# Tuning a minibinder against a nuclease A inhibitor family protein

The target, a nuclease A inhibitor family protein from Pontibacter: MNRDQLQQELVQVSSGLLVPDTKAPLEFYYHEKPQDEEFSEQLVAKWAGKPGGKKVETMEVERFFNHIFYDNTYAEDETVSEEEGEHYKKLISKMNELLQDVKVYLINELGTEVYLLGRTEDGNYAGYKTIIVDINA

The starting binder, 63 residues long: SLKPIADLSPASRRTVKALKAEQADYLHLYREEKGKGNKKAAEEIEAIYLFLQFLSRRIRRAQ

The predicted pose of the binder on its target:
Amino acid sequence: MNRDQLQQELVQVSSGLLVPDTKAPLEFYYHEKPQDEEFSEQLVAKWAGKPGGKKVETMEVERFFNHIFYDNTYAEDETVSEEEGEHYKKLISKMNELLQDVKVYLINELGTEVYLLGRTEDGNYAGYKTIIVDINA
Amino acid sequence: SLKPIADLSPASRRTVKALKAEQADYLHLYREEKGKGNKKAAEEIEAIYLFLQFLSRRIRRAQ
């Protein structure tokens, strides 16, 4: 599956899903495989344009969505609807169908930049980028 | 360590949620000003964002 086909599939499943605290969408992200080194989470910081040595944390994709949706759903005026719960589960399922080794990469700055990435059939990396207020909140 | 938001009183949850909403607004402003190269404005916005974060975390530790 080429980049354009991946983009179409991934954008379709993420359409309308917003991060609760920032209201940011999940934006399609694609990056070619490493040229001169093996993949590591630190490479994601480089792709994000961060200075060398920037720390990158990782998390399982299910744990990430549970954190941002369920940890924030006990606020008095906010609930996770059954539709929202099924929406991000469908998104996770689609990512695992199309990609290998799907993980969440977190770069803490002002806010937390979030990359949900997996490896493509061609060895490239695809998924989403988004922003949350603070993964530790 | 911080208490989960679900473990806070209703009033504290509303306050933390309001603080997070303000943080999100200031985060957007910060990224906009930084992208324009307006370092002084970005630094002022950053200070406000960090103060809001401090308040939110203090509420979650005090419970």

The site is mostly loops, with a hydrophobic patch (target L110, I131 and V133) and many acidic side chains. The binder's first helix brings Q23, L27 and Y30 to the patch, and its second adds E46, Y49 and L50. Binder R14, K17, R31 and R57 form salt bridges, while the N-terminal loop touches target Y74.

All structures and outcomes here come from computational prediction rather than experiment. Each design is compared with its parent, the best design so far.

## Design 1

With L to P at position 27, predicted affinity falls. Leucine rests on target L110, G111 and I131, whereas the proline variant cannot be placed reliably. Proline probably both removes this packing and disrupts the first helix.

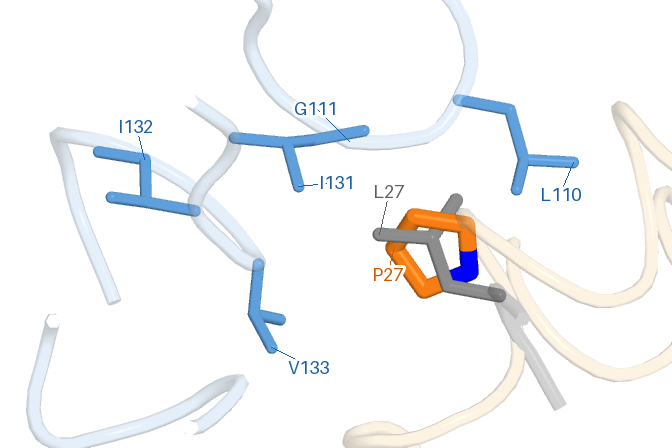
L to P at position 27, with the old side chain gray, the new one orange, and target residues including L110, G111 and I131 blue. The close-ups each come from a single predicted structure, whose polar contacts are dashed; a bond that most other predictions lack is treated as absent in the text.

## Design 2

K to R at position 20 leaves predicted affinity essentially unchanged, so the parent stays. This first-helix residue trades a hydrogen bond to target N72 for salt bridges with target D21 and D134. Binder R57 loses its own bridge to D134, which may cancel the gain.

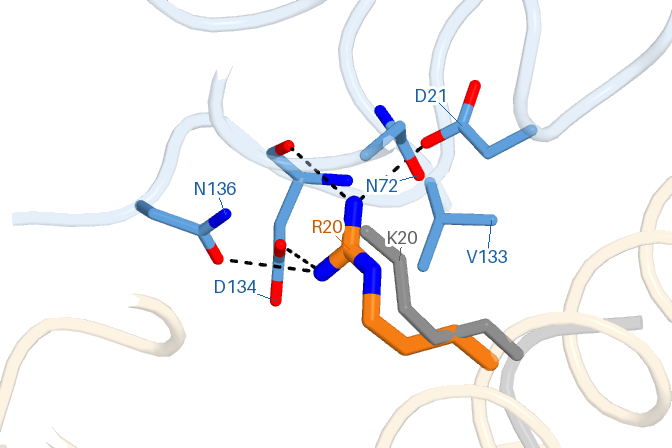
K to R at position 20, near target D21, N72 and D134.

## Design 3

Q to M at position 23 gives a better predicted binder, which becomes the parent. Both side chains lie against target V133, but nonpolar methionine plausibly suits valine better than an amide does. Binder L2 and K17 also gain packing against target N136 and Y74, respectively.

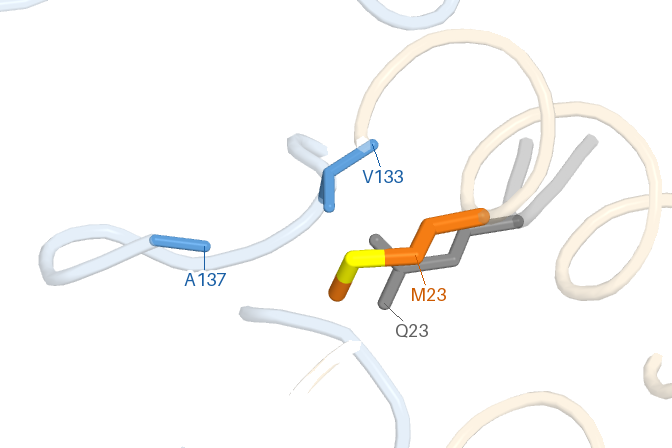
Q to M at position 23, near target V133 and A137.

## Design 4

K to G at position 40 is computed to be about neutral and is not kept. Neither residue at this second-helix position engages the target consistently.

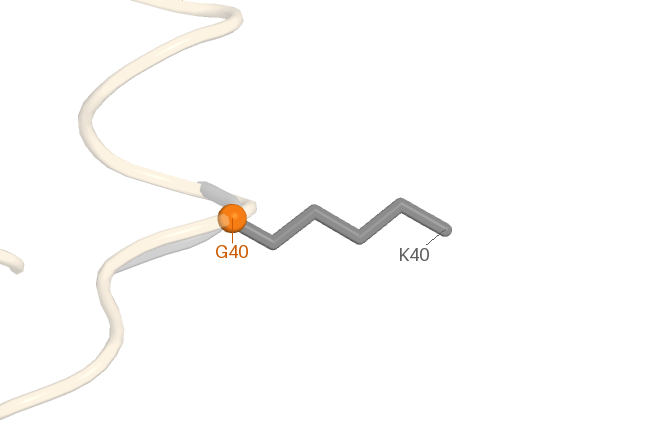
K to G at position 40, with no target residue close enough to draw.

## Design 5

Combining K to F at position 20 with Q to H at position 53 underperforms in silico. Position 20 still touches target A137, and position 53 still hydrogen bonds to target D134. However, binder R57 loses its salt bridge, and the recently gained L2 and K17 packing disappears. Neither replacement can be blamed alone.

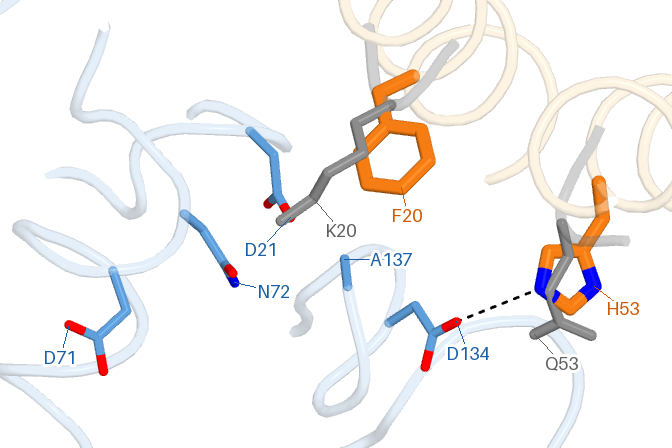
K to F at position 20 and Q to H at position 53, near target D21, D134 and A137.

## Design 6

Predicted affinity rises with R to H at position 13, and this design becomes the parent. Arginine only grazes target A75, while histidine packs against target Y74 and A75 and hydrogen bonds to the backbone of D71. The binder also shifts, bringing its N-terminus to target E57, M59 and F64, so the benefit may not be purely local.

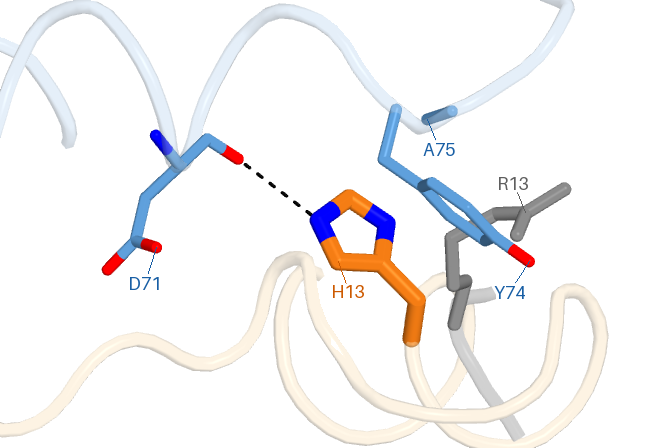
R to H at position 13, near target D71, Y74 and A75.

## Design 7

Together, K to R at position 20, A to S at position 21 and A to G at position 24 outperform the parent in silico and are carried forward. Arginine keeps lysine's salt bridge to target D21 and adds one to D134. Serine gains a hydrogen bond to target K23, while glycine gives up most of alanine's contact with target D21 and T22. The binder shifts again, releasing its new N-terminal contacts. This comparison cannot divide the credit among the three.

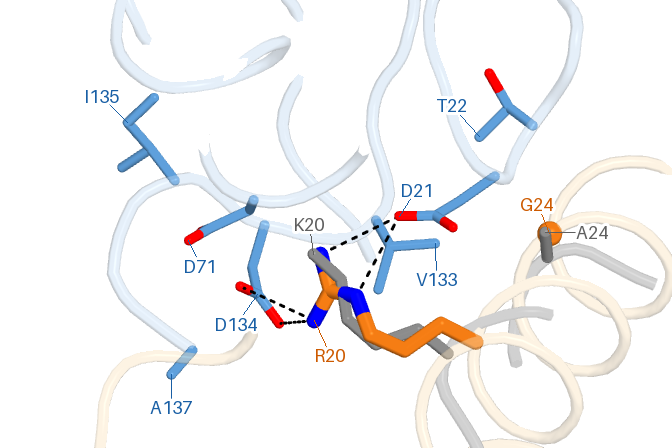
K to R at position 20 and A to G at position 24, near target D21, T22 and D134.

## Design 8

S to D at position 21 is computed to be unfavorable. The hydrogen bond to target K23 becomes a salt bridge, but the new carboxylate also sits near the target's own D21. Repulsion probably outweighs the added attraction.

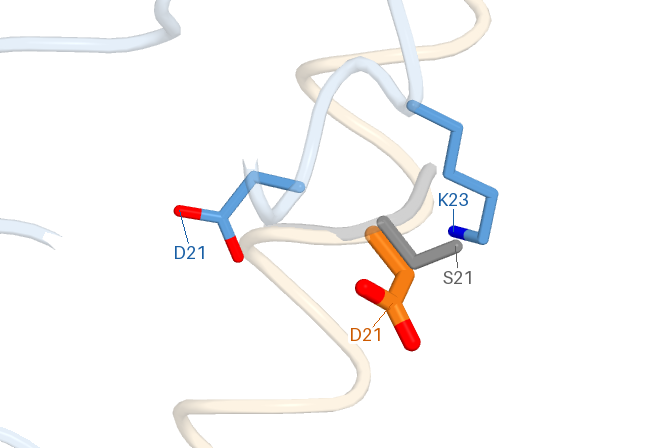
S to D at binder position 21, near target D21 and K23.

## Design 9

L to Q at position 8 with R to H at position 60 makes a poorer predicted binder. Position 8 loses a light touch on target Y74, and position 60, in the second helix, leaves target A137. The binder's loop also loses contacts with target Y70 and D71. Either replacement could be responsible.

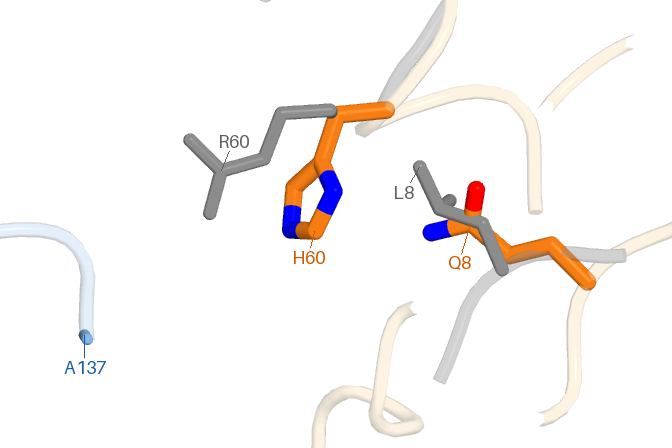
R to H at position 60 and L to Q at position 8, with target A137.

## Design 10

After K to F at position 17 and R to W at position 31, predicted affinity falls sharply. Their respective salt bridges to target D21 and E113 vanish, as does the one from binder R20 to target D134. Phenylalanine finds target T73 and Y74, but tryptophan only skims the surface. Aromatic bulk seems a poor exchange for charge pairing here.

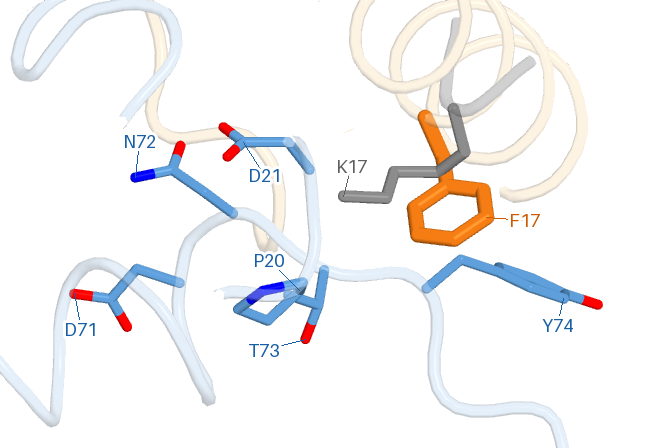
K to F at position 17, near target D21, N72, T73 and Y74.

## Design 11

The combination of A to K at position 6, R to K at position 20 and S to A at position 21 underperforms in silico. Binder K6 gains a backbone hydrogen bond with target D71, but position 20 loses its salt bridges and position 21 its bond to target K23. These polar losses may dominate.

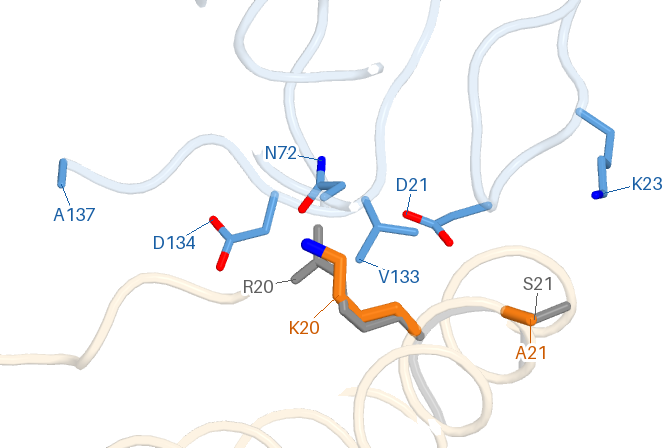
R to K at position 20 and S to A at position 21, near target D21, K23 and D134.

## Design 12

L to P at position 8 plus Q to F at position 53 is computed to be strongly unfavorable. Phenylalanine presses against target D134 and A137, where glutamine made little contact, but the binder shifts and its loop loses contacts with target Y70, D71 and Y74. A stiffened loop or a bulky ring beside an acid could each contribute.

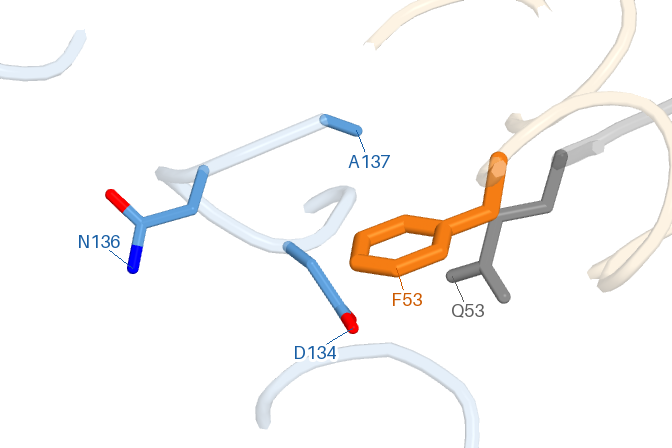
Q to F at position 53, near target D134, N136 and A137.

## Design 13

With G to A at position 24, predicted affinity falls. Alanine restores packing against target D21 and T22, so more contact is not always better. This reversal isolates one part of design 7 and supports glycine, perhaps because it leaves room for the target loop.

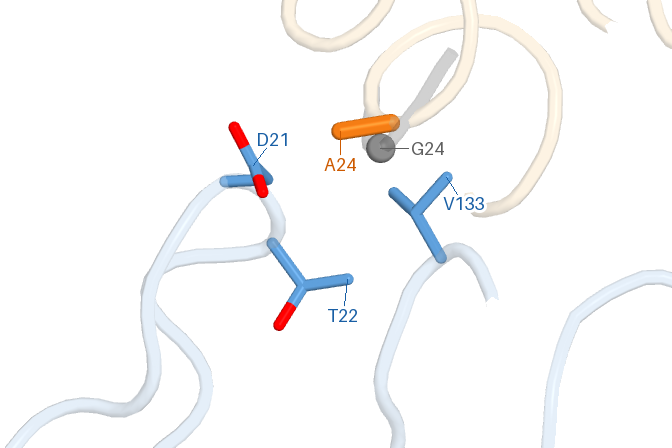
G to A at position 24, near target D21, T22 and V133.

## Design 14

P to A at position 4 with H to R at position 13 yields a better predicted binder, the new parent. Alanine brushes target D71, and arginine reaches target A75 as well as Y74. Binder R20 exchanges its salt bridge to target D134 for hydrogen bonds to the target backbone at V133, D134 and A137. Since histidine was favored in design 6, either the preference depends on context or the position 4 replacement supplies the gain.

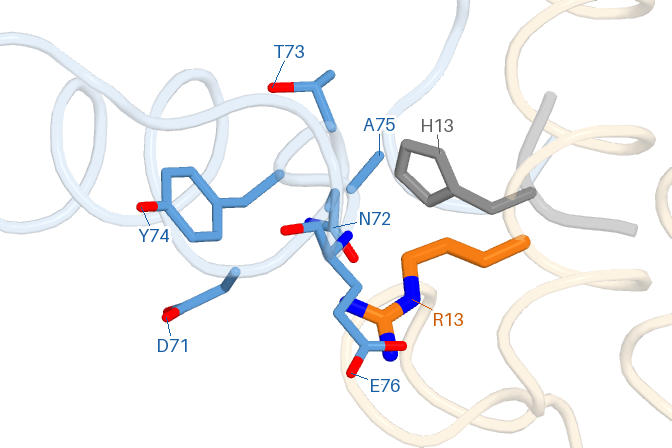
H to R at position 13, near target D71, Y74 and A75.

## Design 15

R to Y at position 13 with K to Q at position 17 gives a far poorer predicted binder. Tyrosine keeps target Y74 but loses A75, and glutamine loses faint contacts with target D21 and E78. Binder R20 and R60 also lose some hydrogen bonding to the target backbone. Removing positive charge beside an acidic surface is a plausible cause.

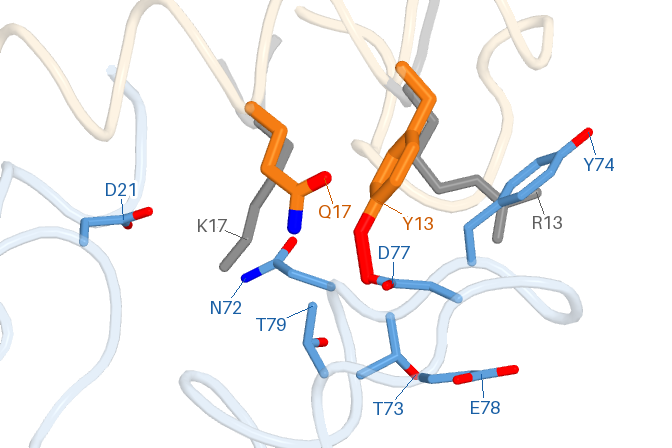
R to Y at position 13 and K to Q at position 17, near target D21, Y74 and E78.

## Design 16

S to L at position 9 underperforms by a wide margin in silico. Neither side chain has a stable target contact, so direct contacts do not explain this. An altered loop shape might, since binder L2 leaves target N136 and binder R20 leaves target V133.

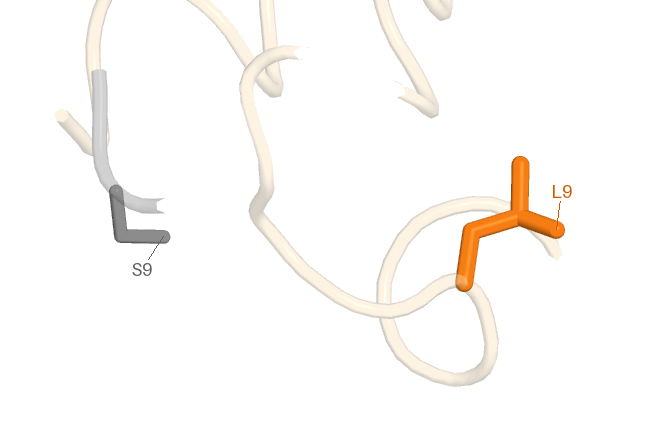
S to L at position 9, with the old binder laid onto the new pose and no target residue close enough to draw.

## Design 17

I to W at position 5 is computed to be unfavorable. Isoleucine lightly touches target D71 and N72, whereas tryptophan lies along target N72 to Y74 and hydrogen bonds to the backbone of T73. Binder R60 loses its bond to the backbone of target I135, but the contacts do not clearly explain the decline.

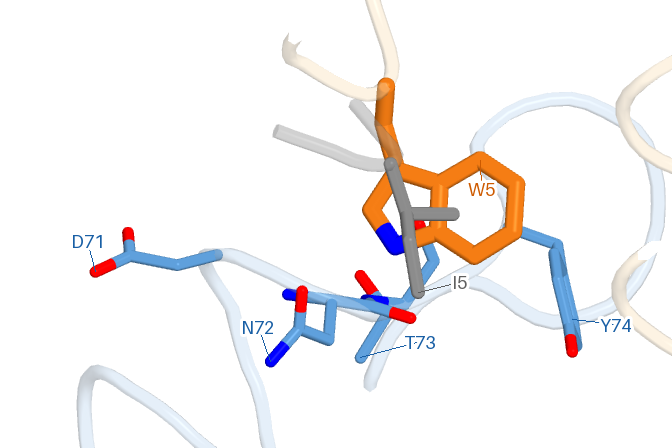
I to W at position 5, near target N72, T73 and Y74.

## What the predictions favor

Design 14 is the best overall, a far better predicted binder than the start, with a confidently modelled interface. Its new residues are A4, R20, S21, M23 and G24.

Its sequence: SLKAIADLSPASRRTVKALRSEMGDYLHLYREEKGKGNKKAAEEIEAIYLFLQFLSRRIRRAQ

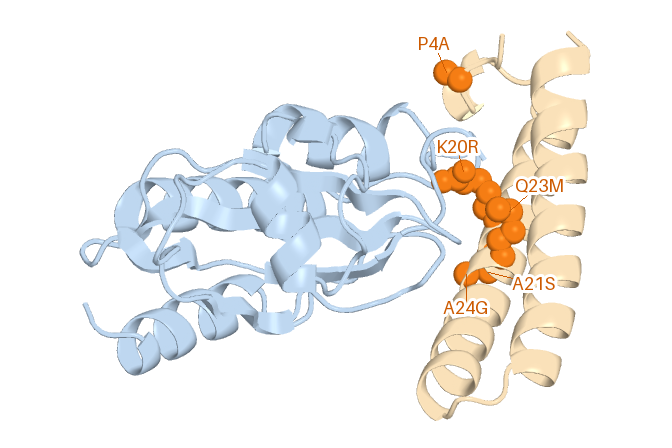
The final complex, with the target pale blue, the binder pale orange and side chains that differ from the start as orange spheres.

The predictions favor a nonpolar core, with binder M23 on target V133, binder L27 on target L110 and I131, and binder Y30, Y49 and L50 around that same L110. Beside the target's D21 to K23 loop, they favor arginine at position 20, a small neutral hydrogen bonder at 21 and glycine at 24. These are best treated as a set, since R20 alone is neutral in the starting design.

At the edges, the favored binder keeps basic side chains: R31 pairs with target E113, while R13 and K17 face the target's Y74 to E78 loop, although histidine can also serve at 13. Binder S56, R57 and R60 hydrogen bond to the target's C-terminal backbone.

The models argue against proline at binder position 27, an acid at 21, and added bulk at loop positions 5 and 9. Combined replacements also suggest preserving positive charge at 17, 31 and 60.